# Mutations in a minibinder against a Shewanella STAS/SEC14 domain

The target is a STAS/SEC14 domain-containing protein from Shewanella.

Target sequence: MLTIRPSYADDVLTIVVSGQVTHEDIETLLFPAIEAKLQDHASIRLWYEFSADFIGITVGALWDDALLSVFHFSDFSRVVMIADMQILGAMVNTLAFMLPCPVKVFGENERQLAKVWLDEAKVVEA

Starting binder: QRRMNLTPEQRRDIAEFLAVQIKELQEYYREEEGEDITKEEAVRELKAFVRALQEMDDEDLRELLSAIAEVDPELAEAVRAVLRAN

Predicted complex (target, then binder):
Amino acid sequence: MLTIRPSYADDVLTIVVSGQVTHEDIETLLFPAIEAKLQDHASIRLWYEFSADFIGITVGALWDDALLSVFHFSDFSRVVMIADMQILGAMVNTLAFMLPCPVKVFGENERQLAKVWLDEAKVVEA
Amino acid sequence: QRRMNLTPEQRRDIAEFLAVQIKELQEYYREEEGEDITKEEAVRELKAFVRALQEMDDEDLRELLSAIAEVDPELAEAVRAVLRAN
Repeated sequence: MLTIRPSYADDVLTIVVSGQVTHEDIETLLFPAIEAKLQDHASIRLWYEFSADFIGITVGALWDDALLSVFHFSDFSRVVMIADMQILGAMVNTLAFMLPCPVKVFGENERQLAKVWLDEAKVVEA
Repeated sequence: QRRMNLTPEQRRDIAEFLAVQIKELQEYYREEEGEDITKEEAVRELKAFVRALQEMDDEDLRELLSAIAEVDPELAEAVRAVLRAN
């Protein structure tokens, strides 16, 4: 399941993933949300939260990597991933490796550090 | 721009996750398509992963391939073959 939540800044997209993320989640929720943000911003910042019950992306969703390429990962200036690293470390580290943009992974008790790091993208652009 | 250096733990994590993903993809093709695909063919299907490997500096790539070889030597050779053809 994939949920879009309110963000602390206009160019930040906040995403929560739990259980299994499907092709439908990506196509009907994630891509439209990214497109909406990119209408008003040349690039955006992503805040991903991985719930402890997250089990992955379906094989179909992984095969839809071509859909991800349509958005050109260079449209993301920074990506934060929040997860319980004892449970999700291997999966989250691999997802972070696959993204062609600056990504940093934080534990669930490090949200303030994550926000500081994500906000540094605005300073660089200024 | 060069990617940051991966830790040994991160390389092991990526290698183990890749091995699982390749087996799941081969199983998907056998069960849904009636086809047995090779590890090389399966690696080519992971376009985001291949792109990430192509953007690594040479030292980081060699270290990651070594970690993959510790998990599955045939998978490491499949990855090398895909990178060489691209």

All structures and binding outcomes here are computed, and none is measured.

## Trial 1: I14R+R51K

In the starting design, the first parent, binder I14 in helix 1 rests against target T94 and F97, while R51 in helix 3 grazes target F73. The pair is predicted to be very harmful. The variant cannot be placed reliably, perhaps because arginine brings a charge to a largely nonpolar contact.

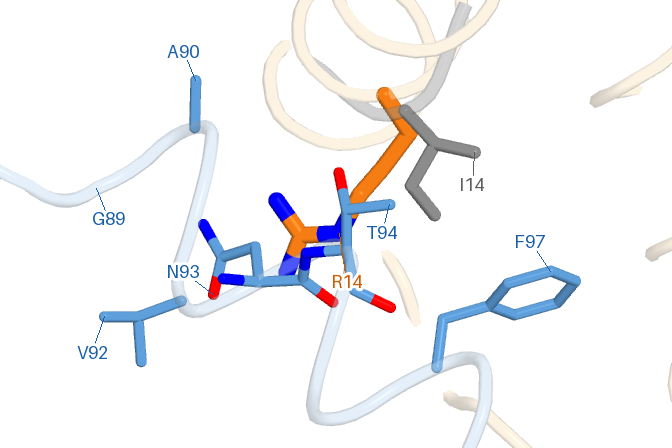
I14R overlaid on the parent's pose near target T94 and F97, with the old side chain gray, the new one orange and target residues blue. In every panel, a dashed line is a polar contact in that particular model; the text counts only contacts that most of the models share.

## Trial 2: L6W+Q10Y+I14M

Binder loop residue L6 touches target F97, Q10 brushes N93, and I14 meets T94 and F97. Computed binding goes down sharply, and the pose is uncertain. Two new aromatic rings may crowd this patch, or methionine may fit less snugly than isoleucine.

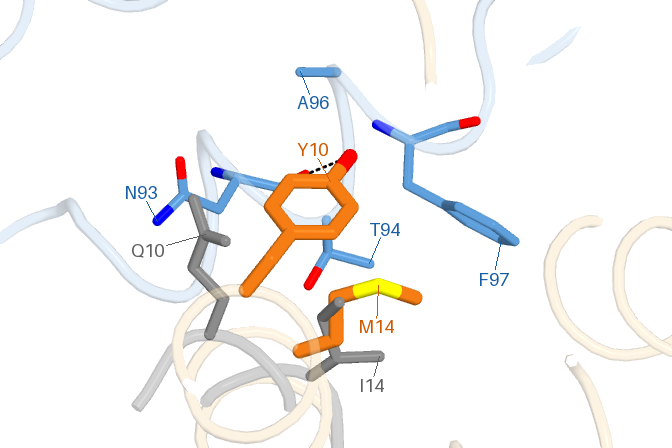
I14M and Q10Y with target N93, T94, A96 and F97.

## Trial 3: M4F+L6R+L64N

Binder M4 has no lasting target contact, whereas L6 and L64, in helix 4, both lie against target F97. The variant is predicted to bind much worse. No dependable pose emerges, plausibly because polar side chains replace two leucines around the target's ring.

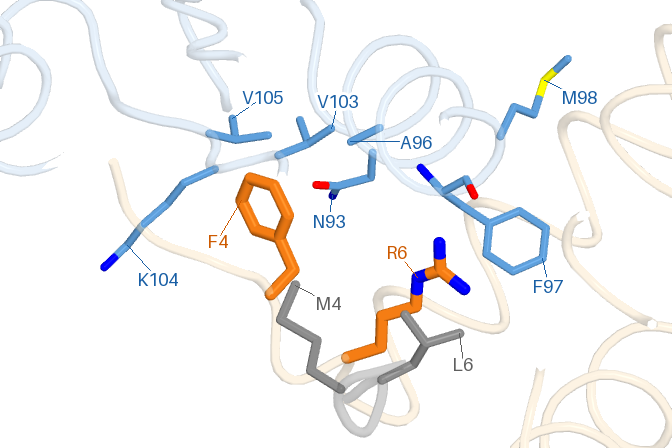
L6R and M4F overlaid on the parent's pose near target A96, F97 and V103.

## Trial 4: F49L+A52E

In binder helix 3, F49 contacts target F97 and M98, and A52 contacts F97. Computed binding goes down. The new contacts are unresolved, but a smaller side chain at 49 and a carboxylate at 52 could each weaken the nonpolar enclosure of F97.

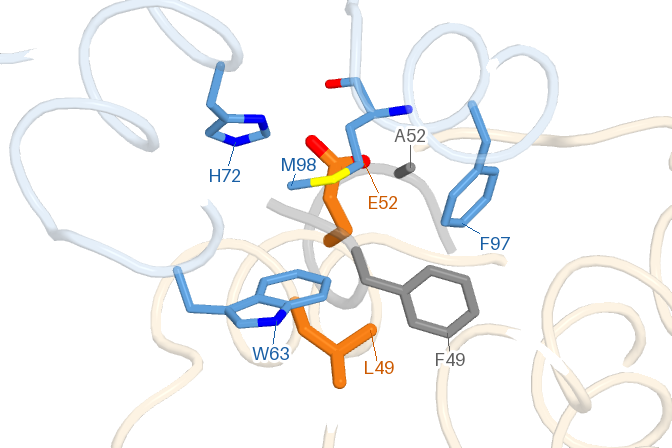
A52E and F49L with target F97 and M98.

## Trial 5: T7S+A52E+L53A

Binder T7 lies in a loop without a steady partner, while A52 and L53 flank target F97. These mutations are predicted to be harmful and leave the pose in doubt. A52E again may put charge beside the ring, although the lost bulk of L53 is an equally plausible cause.

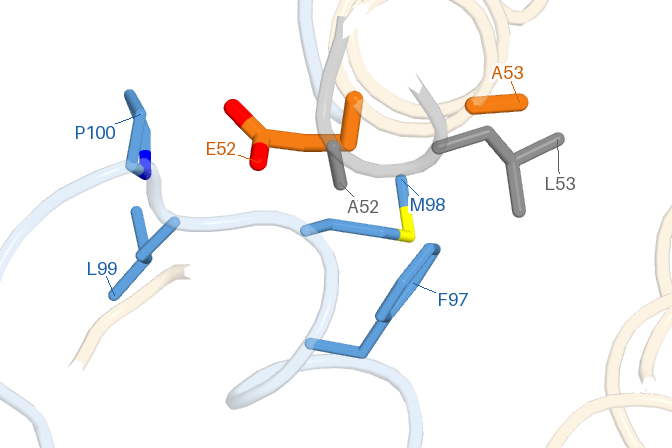
A52E and L53A with target F97, M98, L99 and P100.

## Trial 6: R2N+K47Y

Binder R2 makes no persistent contact, and K47 in helix 3 only skims target D65. Computed binding goes up greatly, and this variant becomes the parent.

Y47 lies against target L68 and H72, while N2 remains without a partner. The pose shifts, adding contacts from binder D13, F17 and Q21 to target G89, A90 and L62, respectively. Tyrosine's broad ring probably suits the leucine and histidine surface better than a flexible lysine, though neither mutation is tested alone.

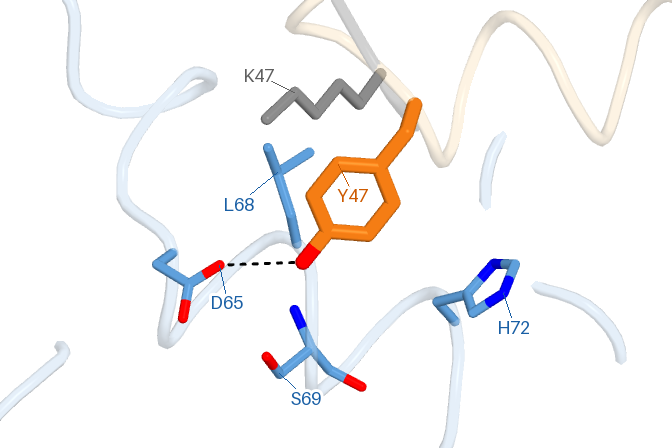
K47Y with target D65, L68, S69 and H72.

## Trial 7: N5D+K39M+L46H

Binder N5 and K39, in helix 2, have no steady partners, whereas loop residue L46 nestles against target L62, W63 and M98. The variant is predicted to bind far worse than the new parent. D5 and M39 gain nothing, H46 keeps only M98, and the three helix 1 contacts added in trial 6 disappear. In this combination, histidine apparently fails to replace leucine's packing.

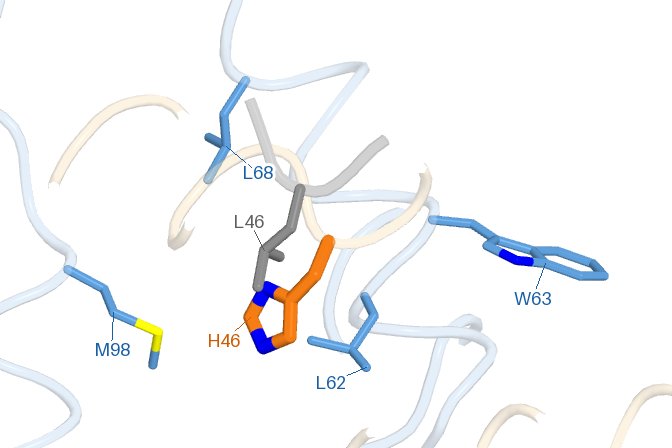
L46H with target L62, W63, L68 and M98.

## Trial 8: L18M+L46H

Binder L18 in helix 1 has no regular target contact, and L46 meets target L62, W63 and M98. Computed binding goes down steeply. Both M18 and H46 touch M98, but binder I22 loses target W63, A42 loses its backbone hydrogen bond to it, and D13 loses G89. The weaker hold on W63 may outweigh the methionine's added reach.

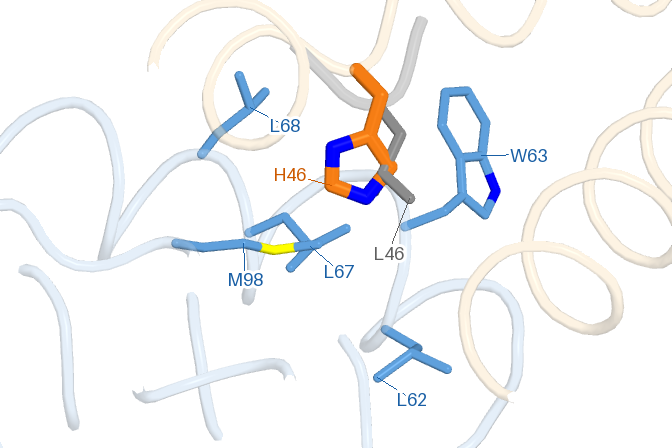
L46H with target L62, W63, L67, L68 and M98.

## Trial 9: L6Y+E45R+L53V

Binder L6 and L53 border target F97, and E45 in helix 2 lightly touches W63 and L68. The set is predicted to be strongly harmful, with no trustworthy pose. Enlarging one leucine and shortening the other may spoil the fit around F97, though the charge reversal at 45 could also matter.

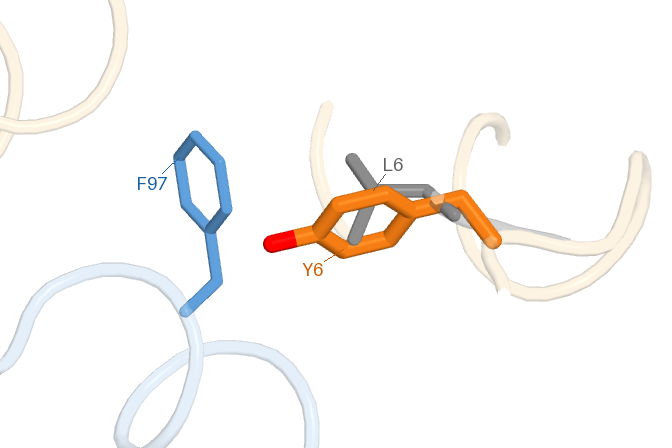
L6Y beside target F97.

## Trial 10: K39M+L46H

Binder K39 has no stable partner, while L46 contacts target L62, W63 and M98. This pair is predicted to bind much worse. Its placement is unreliable, so contacts offer no explanation, but N5D is evidently not required for a loss like that in trial 7.

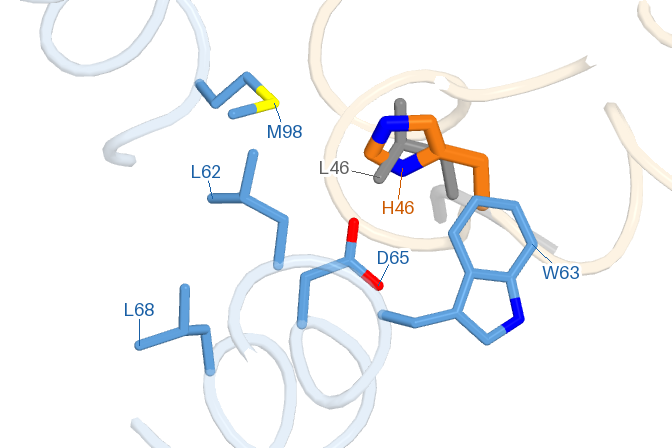
L46H with target L62, W63, D65, L68 and M98.

## Trial 11: I14P+A42K+E45Y

In the parent, binder I14 touches target N93, T94 and F97. A42 lies against target W63 and hydrogen-bonds to it through the backbone, and E45 grazes W63 and L68. Computed binding goes far down, and the pose is unresolved. Proline may disrupt helix 1, while lysine and tyrosine may crowd W63.

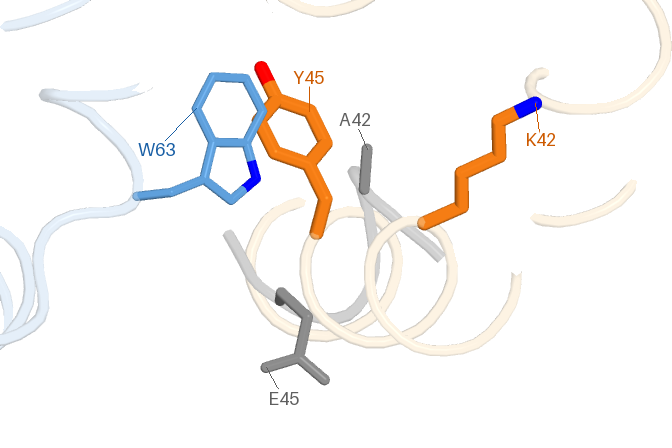
E45Y and A42K overlaid on the parent's pose beside target W63.

## Trial 12: D13E+F17L+A52I

Binder D13 touches target G89 and A90 and hydrogen-bonds to N93. F17 spans target L62, A90, M91 and T94, and A52 abuts F97. The mutations are predicted to be very harmful, yielding no reliable complex. Their broadly conservative chemistry suggests that size matters: glutamate may overreach, leucine covers less surface, and isoleucine needs more room.

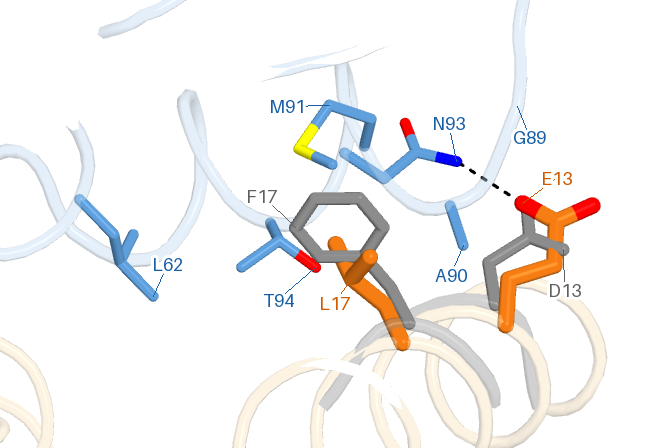
F17L and D13E with target L62, A90, M91, N93 and T94.

## Trial 13: N5D+L46H

Binder N5 has no lasting contact, and L46 sits against target L62, W63 and M98. Computed binding goes down by a wide margin. D5 finds no partner, H46 merely brushes target W63 and D64, and binder D13, Q21 and I22 lose G89, L62 and W63, respectively. Here the histidine seems poorly seated.

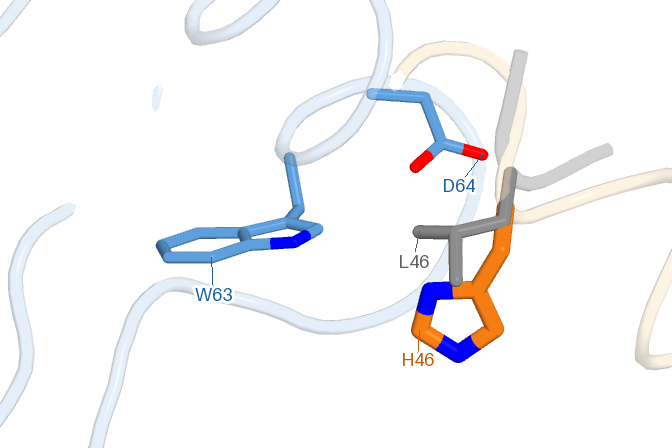
L46H near target W63 and D64, with the parent overlaid on the new pose.

## Trial 14: L46V+F49L

Binder L46 contacts target L62, W63 and M98, while F49 contacts F97 and M98. The variant is predicted to bind worse. V46 retains only W63 and L49 only F97, suggesting that the smaller side chains cannot reach M98. Binder I22 and A42 also lose W63. In partial exchange, binder L25 meets target V59 and Y47 hydrogen-bonds to the D65 backbone.

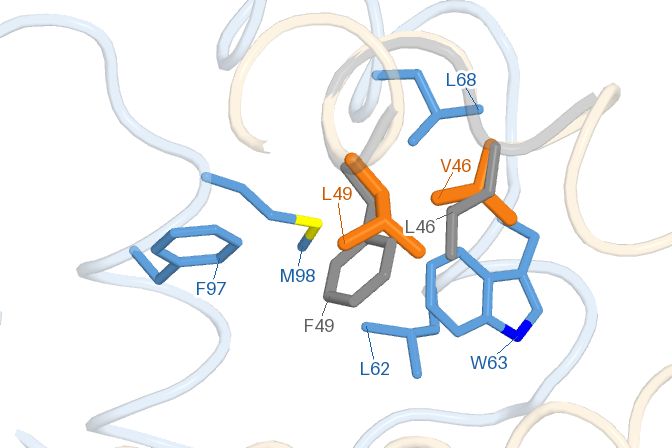
L46V and F49L with target L62, W63, F97 and M98.

## Trial 15: L46H+E63R

Binder L46 rests on target L62, W63 and M98, whereas binder E63 in helix 4 has no steady partner. The pair is predicted to be highly harmful. H46 keeps only M98, and R63 gains nothing. In a shifted pose, binder N2 hydrogen-bonds to the backbone of target A96 and L99, but D13, Q21 and I22 lose contacts. The new bonds apparently cannot offset the lost packing.

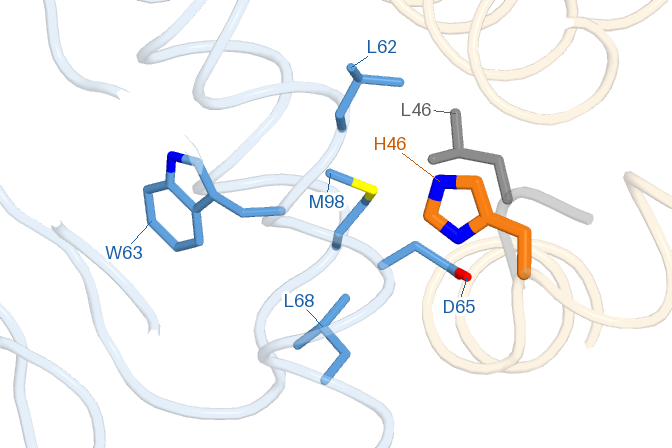
L46H with target L62, W63, D65, L68 and M98.

## Trial 16: F17V+I22V+F49Q

Binder F17 covers target L62, A90, M91 and T94, I22 touches W63, and F49 meets F97 and M98. Computed binding goes down heavily, with no credible pose. Removing two aromatic rings and trimming an isoleucine probably strips away too much nonpolar surface.

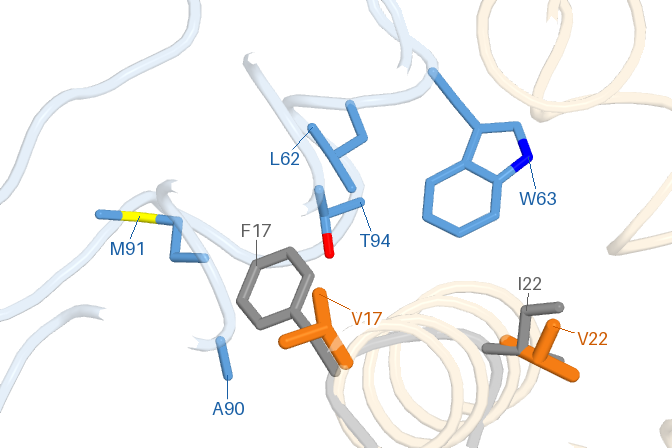
F17V and I22V overlaid on the parent's pose near target L62, W63, M91 and T94.

## Trial 17: L18M+K39M+L46H

Binder L18 and K39 lack steady partners, and L46 touches target L62, W63 and M98. The combination is predicted to be helpful and is carried forward.

M18 reaches target W63 and T94. H46 hydrogen-bonds to the L62 backbone and lies against W63, L68 and M98. Binder N2 bonds to the backbone of target A96, L99 and C101, although the D13 contact with G89 and the A42 packing against W63 are lost.

Histidine may pay off only when seated so that it both packs and satisfies a polar ring nitrogen. Omitting either methionine gives a large predicted loss (trials 8 and 10), so the mutations appear interdependent. M39 has no steady target contact, leaving its role unexplained.

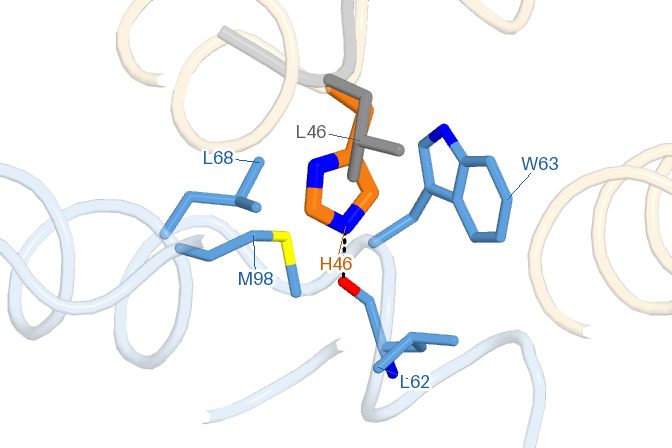
L46H with target L62, W63, L68 and M98.

## The final design

The best design carries R2N+L18M+K39M+L46H+K47Y. It is predicted to bind far better than the start, and its interface is modelled with confidence.

Final binder: QNRMNLTPEQRRDIAEFMAVQIKELQEYYREEEGEDITMEEAVREHYAFVRALQEMDDEDLRELLSAIAEVDPELAEAVRAVLRAN

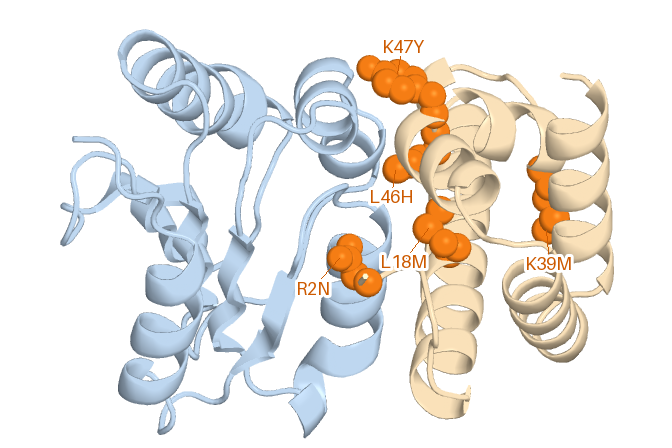
The whole final complex, with the target pale blue, the binder pale orange and side chains that differ from the start as orange spheres.

## What the predictions favor

The predictions favor a close nonpolar enclosure of target F97, formed by binder L6, I14, F49, L53, M56, L64 and the small A52. They also favor an aromatic F17 across target A90, M91 and T94, with binder M18, I22 and L25 against W63 and Y47 against L68 and H72.

The favored polar groups have specific partners: binder D13 bonds to target N93, Y47 to S69 and the D65 backbone, and N2 and R3 to the backbone around L99. Histidine at binder position 46 is favored only alongside both M18 and M39. Otherwise leucine fares better.

Since every trial combines mutations, individual effects remain inferences. The pattern argues against placing charge or extra bulk around target F97, shrinking binder F17 or F49, putting proline in helix 1, or loosening the hold on target W63.